# A minibinder for a strand edge on a Pontibacillus dehydratase

An exposed β-strand edge asks a binder for backbone hydrogen bonds in precise register, while the side chains around it have their own chemical demands. On the putative pterin-4-alpha-carbinolamine dehydratase from Pontibacillus, such a strand lay beside a helix, in a site that mixed aliphatic, aromatic and charged residues. The problem was to cover the nonpolar surface without leaving buried polar groups short of partners.

Target sequence: MSTLSQTEIKQKHEDIPQWEVKDEVEIERVYTFAQYKDGLEFVQQIGTIADEKDHHPSIRLEYKEVIVALTSHDVGGLTNRDFDLAQRFDEVYENRK

Starting binder sequence: MLKLIRPGGKFIEAERISKRSFLLIIRKDGKTFREYFKAKNSSFAMRELLEAMLKAADEYGLN

This is the structural model for those sequences.
Amino acid sequence: MSTLSQTEIKQKHEDIPQWEVKDEVEIERVYTFAQYKDGLEFVQQIGTIADEKDHHPSIRLEYKEVIVALTSHDVGGLTNRDFDLAQRFDEVYENRK
Amino acid sequence: MLKLIRPGGKFIEAERISKRSFLLIIRKDGKTFREYFKAKNSSFAMRELLEAMLKAADEYGLN
Repeated sequence: MSTLSQTEIKQKHEDIPQWEVKDEVEIERVYTFAQYKDGLEFVQQIGTIADEKDHHPSIRLEYKEVIVALTSHDVGGLTNRDFDLAQRFDEVYENRK
Repeated sequence: MLKLIRPGGKFIEAERISKRSFLLIIRKDGKTFREYFKAKNSSFAMRELLEAMLKAADEYGLN
């Protein structure tokens, strides 16, 4: 498995427009919540998905935000796995509304 | 890495060592504490980890 090209990254980014592409090797999103407990529940939900897929983000839980970052460390950049997980996490977030 | 931010610059974070093993790093009052955690079930390791981190945060008075 190899990293995605710049063209492929731009195309995949269209599916997750609220994520930032950083240095062509990482994607990151800040999710916002009304209360700390809502962010905590979100972390539990996305953590379960990460375990199912055996692909794990960096997660920082703050008071009203959860910052999630994804990269494929085994190949040193972005792959389809990163964008697929990001899309799943966005779906979880939208379904909590 | 999973990091939980607490009041006053206190935090607890976990670095994954293996599928089920994690190093918990607790920062409080300028001191750093480390604890090992091993999940019982790899399929629910992130849930078990979060529960362990919240318990440790309570025990260290990070709330």

All structures and binding outcomes here were computational predictions, and none was measured in an experiment.

In the starting model, the first strand of the 63-residue binder paired with target Ile59 and Leu61, and the binder's helix lay along the target helix from Leu40 to Asp51. Each variant was made from, and compared with, the best design up to that point, called the baseline.

## The polar rim and the paired strand

K19H changed a binder loop lysine that formed a salt bridge with target Asp54. The variant underperformed in silico and was set aside. His19 found no stable partner on the target, plausibly because histidine is shorter than lysine and mostly uncharged at neutral pH.

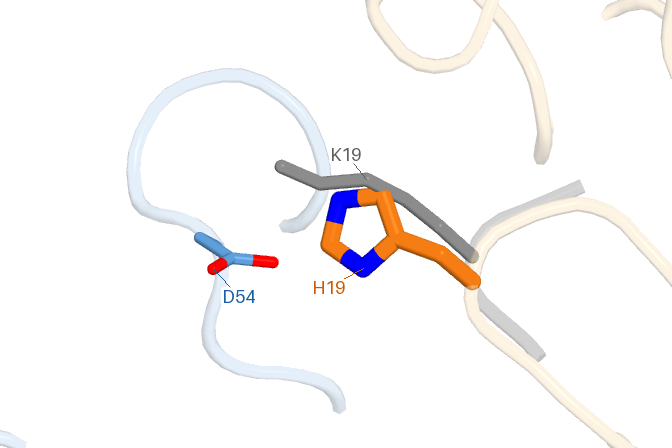
K19H beside target Asp54, with the old side chain in gray, the new one in orange and the target residue in blue. These views use one predicted model apiece and draw its polar contacts as dashes; the discussion ignores those that don't recur across predictions.

On the binder's first strand, I5Y replaced an isoleucine that rested against target Arg60 and Glu62 and paired through its backbone with Leu61. The modelled interface deteriorated, so Ile5 stayed. Tyr5 kept the pairing and the Glu62 contact but left Arg60. Binder Arg6 also lost its backbone hydrogen bond with target Tyr63, and binder Lys19 its salt bridge. The rigid ring may have fitted poorly among these charged side chains.

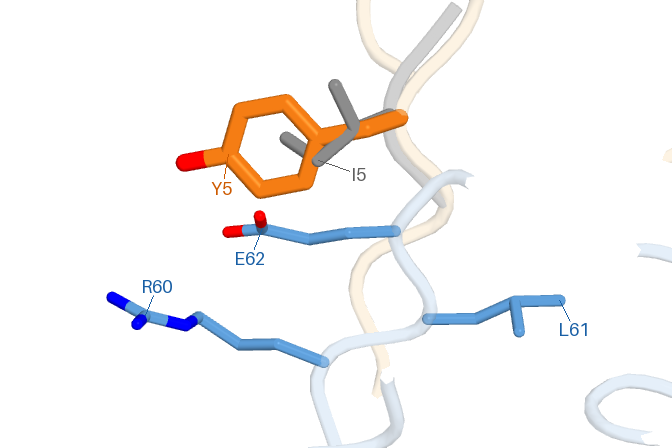
I5Y with target Arg60, Leu61 and Glu62.

A45N altered the first residue of the binder's helix, whose backbone hydrogen-bonded to target Asp51. It performed about as well as the baseline in silico and was not adopted. Asn45 only grazed Asp51, but binder Arg47 gained a backbone hydrogen bond to it, while binder Phe44 and Met46 reached target His56 and Ile59, respectively. These gains may have been offset as binder Arg16 left target His56 and binder Lys19 lost its salt bridge.

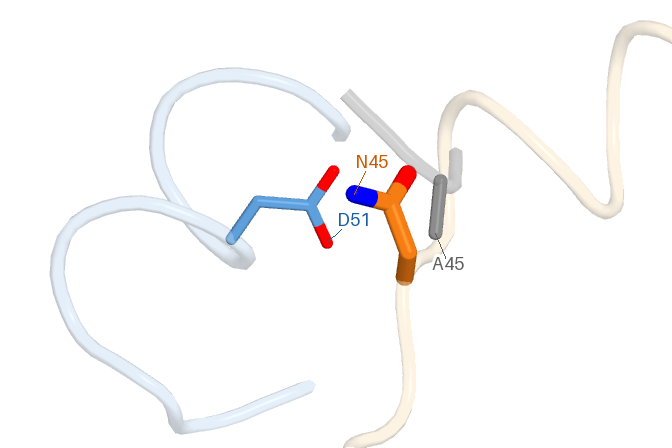
A45N beside target Asp51.

Back on the strand, K3Y replaced a lysine that lay against target Arg60 and made backbone hydrogen bonds with Ile59 and Leu61. This variant underperformed in silico, leaving the baseline unchanged. The binder could no longer be placed reliably, so no new contacts could be read. One possibility was that a broad ring crowded the paired strands.

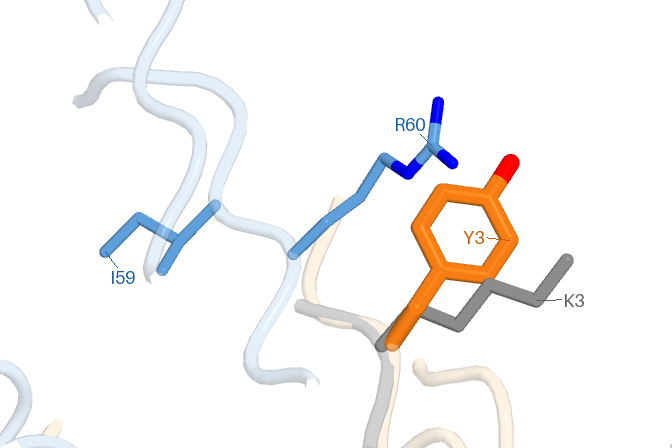
K3Y with target Ile59 and Arg60.

## The face between the helices

L50Q put an amide in place of a binder helix leucine that contacted target Leu40 and Gln44. The modelled interface deteriorated sharply, and Leu50 was retained. No dependable arrangement of the complex emerged. Glutamine is close to leucine in size, so the likelier problem was the cost of removing a polar group from water against target Leu40.

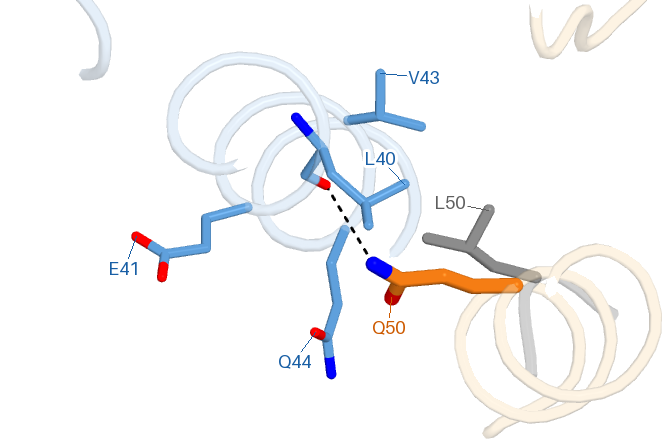
L50Q among target Leu40, Glu41, Val43 and Gln44.

One turn earlier, M46K changed a methionine that fitted against target Gly47, Asp51 and His56, with its backbone hydrogen-bonded to Asp51. It underperformed by a wide margin in silico and was dropped. The binder's position was again uncertain. Glycine leaves a hollow on a helix surface, and burying a charge there was probably costly even with an aspartate nearby.

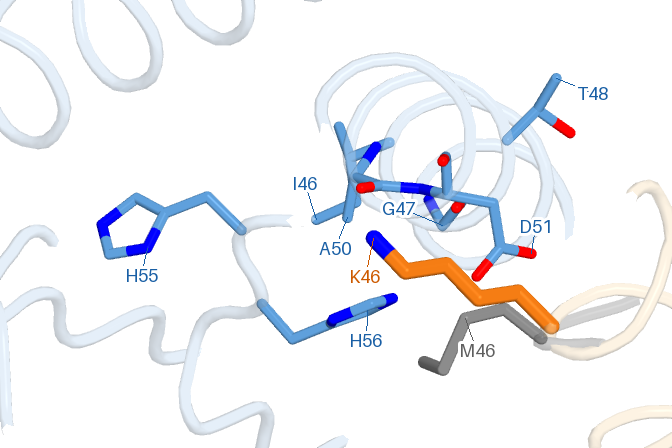
M46K overlaid on the baseline pose, with target residues including Gly47, Asp51 and His56.

## The ends of the strand and the start of the helix

R6Y replaced a binder strand arginine that hydrogen-bonded to target Tyr36 and made a backbone hydrogen bond with Tyr63. The modelled interface improved greatly, and this variant became the baseline. Tyr6 made only glancing contact with target Tyr36, so the contacts did not explain the gain. Tyrosine's preference for β-strands may have helped to hold the binder's edge in shape.

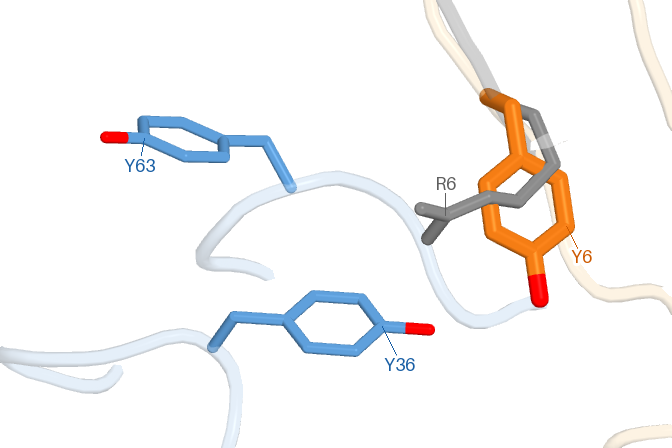
R6Y with target Tyr36 and Tyr63.

S43K and A45I came together where a binder loop entered the helix. Ser43 had only brushed target Asp51, while Ala45 bonded to it through the backbone. The pair outperformed the baseline in silico, and both were carried forward. Lys43 and Ile45 met Asp51 much as their predecessors had, and binder Arg47 added a backbone hydrogen bond to it. Binder Met1 took over from Arg16 against target His56, while binder Met46 lost its packing with Asp51. The first turn of a helix has free amide groups that suit a carboxylate, so better capping by Asp51 was a plausible cause, though neither mutation could be credited alone.

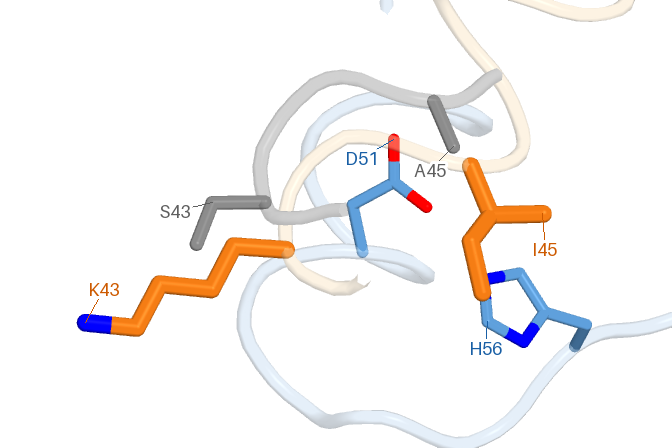
S43K and A45I with target Asp51 and His56.

At the binder's amino terminus, M1L exchanged a methionine that now touched target His56 and paired with the Ile59 backbone. The variant underperformed badly in silico, and Met1 stayed. Leu1 preserved both interactions, and binder Met46 regained its packing with target Asp51. Nothing in these contacts accounted for so large a decline.

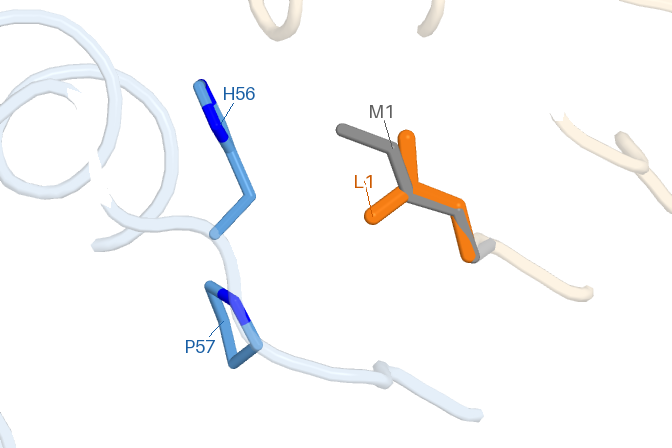
M1L beside target His56 and Pro57.

R47W changed the binder helix arginine whose backbone bonded to target Asp51. A steep deterioration of the modelled interface followed, and the baseline stood. Trp47 leaned on target Gln44 but lacked the bond to Asp51. Accommodating the indole may have disturbed the helix cap at a cost that the new packing could not repay.

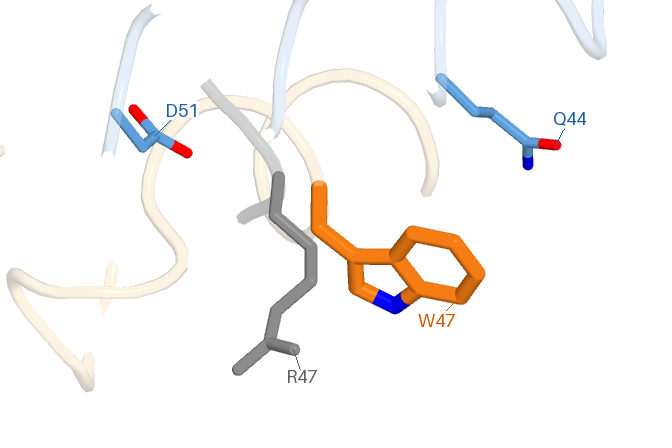
R47W with target Gln44 and Asp51.

K3V and Y6T placed β-branched residues on the binder strand, where Lys3 had paired with target Ile59 and Leu61 and contacted Arg60, and Tyr6 had skimmed Tyr36. Together they underperformed in silico, and neither was kept. Val3 reproduced the lysine's contacts, and Thr6 lightly touched target Tyr36 and Tyr63. Binder Gly9 gained a backbone hydrogen bond with Tyr63, but binder Met1 and Leu54 parted from target His56 and Leu40. That lost packing may have mattered, although this variant alone could not assign it to either mutation.

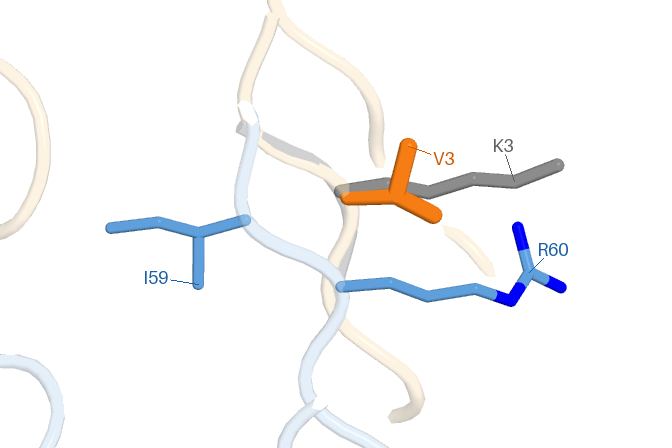
K3V with target Ile59 and Arg60.

## Along the target helix

M46S shortened the binder side chain that covered target Gly47 and His56, at a position whose backbone bonded to Asp51. The modelled interface deteriorated severely, so methionine remained. Ser46 kept the backbone bond and still touched Gly47, adding hydrogen bonds to Asp51 and the Gly47 backbone. However, neither it nor binder Met1 reached target His56, and binder Arg47 lost its bond to Asp51. New hydrogen bonds apparently could not substitute for a long nonpolar side chain.

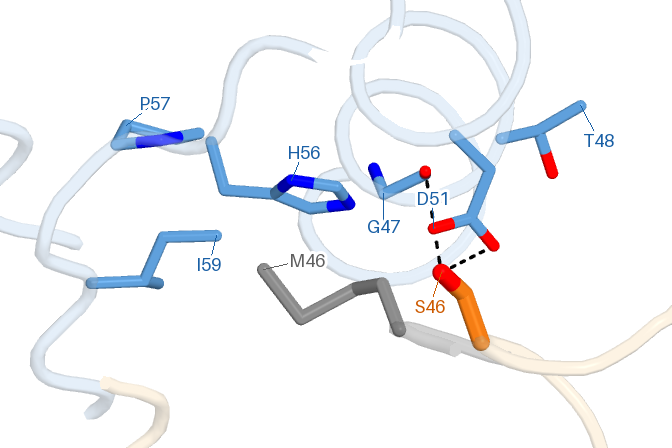
M46S among target residues including Gly47, Asp51, His56 and Ile59.

Farther along the binder helix, L54F enlarged a leucine that sat against target Leu40. In silico it underperformed heavily and was discarded. Phe54 touched both Leu40 and Gln44 of the target, and binder Leu50 reached target Val43, while binder Met1 lost target His56. The added contacts gave no clear explanation, though the ring may have altered how the helices sat together.

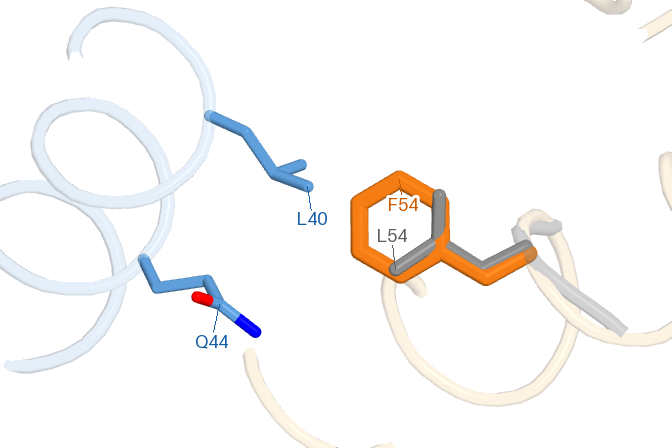
L54F with target Leu40 and Gln44.

## The loop beyond the target strand

I5R changed the binder isoleucine that lay across target Arg60 and Glu62 and paired with Leu61. The modelled interface improved, and the mutation joined the baseline. Arg5 gave up Arg60 but kept the strand pairing, lay against target Glu62 and Tyr63, formed a salt bridge with Glu62 and made a backbone hydrogen bond with Tyr36. Binder Met46 also recovered its packing with target Asp51. A flexible, positive side chain probably suited this acidic spot in a way that neither isoleucine nor tyrosine could.

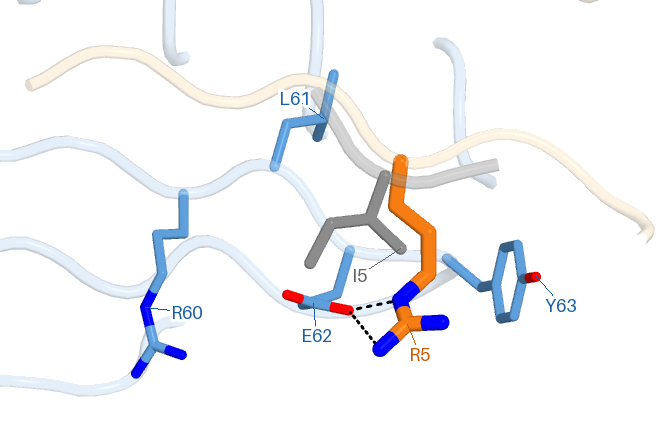
I5R with target Arg60, Leu61, Glu62 and Tyr63.

## The central contacts of helix and strand

I45Y and L50T were combined on the binder helix, where Ile45 had bonded through its backbone to target Asp51 and Leu50 had contacted Leu40 and Gln44. The variant greatly underperformed in silico and was not taken further. Tyr45 kept the backbone bond and added packing and a hydrogen bond with target His56, whereas Thr50 scarcely reached Gln44. Binder Lys43 and Phe44 settled against target Asp54 and Asp51, and binder Met46 lost its packing with Asp51. Given L50Q, removal of the leucine was the likelier cause, but the two mutations were not separated.

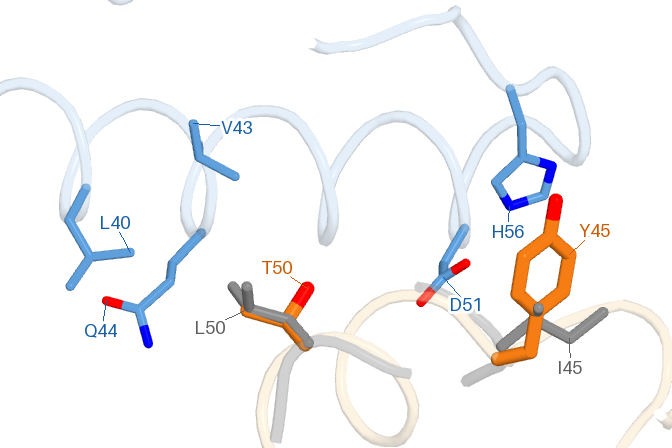
I45Y and L50T with target Leu40, Val43, Gln44, Asp51 and His56.

L4K introduced a charge at the binder strand leucine that rested on target Leu61. The modelled interface deteriorated drastically, and Leu4 was kept. Lys4 had no persistent contact, and the binder moved. Its Met1 and Lys3 lost their pairing with target Ile59, and Lys3 left Arg60. Instead, binder Ile12 paired with target Leu61, and binder Phe11 met Arg60 and Glu62. This suggested that the leucine had helped to fix which part of the binder met the target edge.

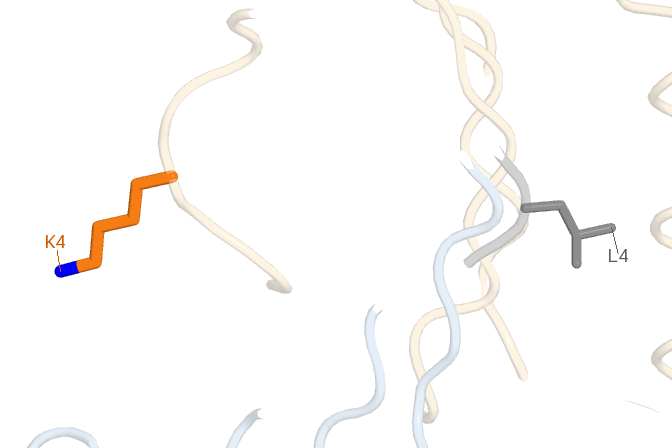
L4K, with the baseline binder superimposed on the variant's pose.

K3V was also made alone, replacing the binder lysine that paired with target Ile59 and Leu61 and lay against Arg60. The modelled interface was essentially unchanged, and the baseline kept Lys3. Val3 held the same contacts, so the positive charge appeared dispensable. This pointed to Y6T as the liability in the earlier pair, although the baseline had since acquired Arg5.

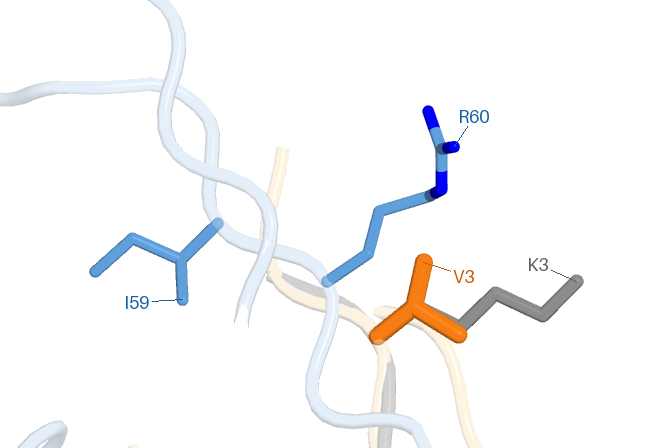
K3V beside target Ile59 and Arg60.

F44I and M46V changed a binder loop phenylalanine that just brushed target Asp51 and the helix methionine that contacted Gly47, Asp51 and His56. The combination underperformed by a large margin in silico, and neither mutation was retained. Ile44 remained at the fringe of Asp51. Val46 kept its backbone bond to Asp51 and its packing with Gly47 and Asp51, but fell short of target His56. The lost reach echoed M46S, though a contribution from F44I could not be excluded.

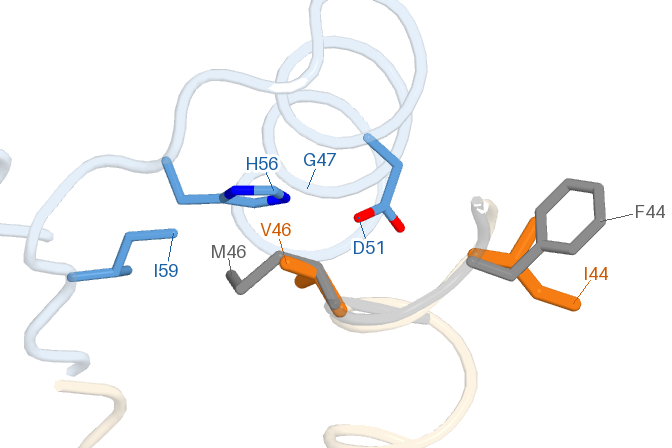
F44I and M46V with target Gly47, Asp51, His56 and Ile59.

## The whole interface

The best design carried I5R, R6Y, S43K and A45I. It far outperformed the starting binder in silico, and its interface was predicted with confidence.

Final binder sequence: MLKLRYPGGKFIEAERISKRSFLLIIRKDGKTFREYFKAKNSKFIMRELLEAMLKAADEYGLN

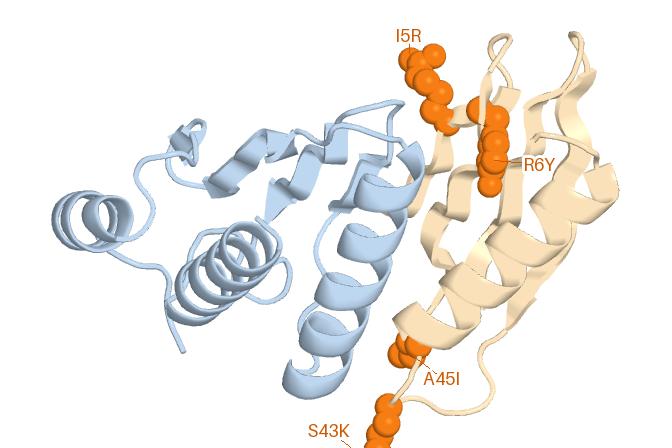
The final complex, with the target in pale blue, the binder in pale orange and the side chains that differ from the start as orange spheres.

Along the target's strand edge, the predictions favored backbone pairing from binder positions 1, 3 and 5, supported by binder Leu2 and Leu4 against target Ile59 and Leu61. Binder position 5 did best with arginine facing target Glu62, and position 3 accepted lysine or valine but fared worse with tyrosine. Methionine at position 1 and tyrosine at position 6 were strongly preferred over leucine and arginine, respectively, for reasons the contacts did not reveal.

Along the target helix, the predictions favored presenting the backbone of binder positions 45 to 47 to target Asp51, with binder Lys43 and Ile45 as a pair and arginine rather than tryptophan at 47. They also favored a long, nonpolar methionine at binder position 46, spanning target Gly47 and His56, and leucines at 50 and 54 against target Leu40. The changes to avoid were a positive charge at binder position 4 or 46, shorter or polar side chains at 46 or 50, and an aromatic ring at 54, even where the substitution added contacts to the model.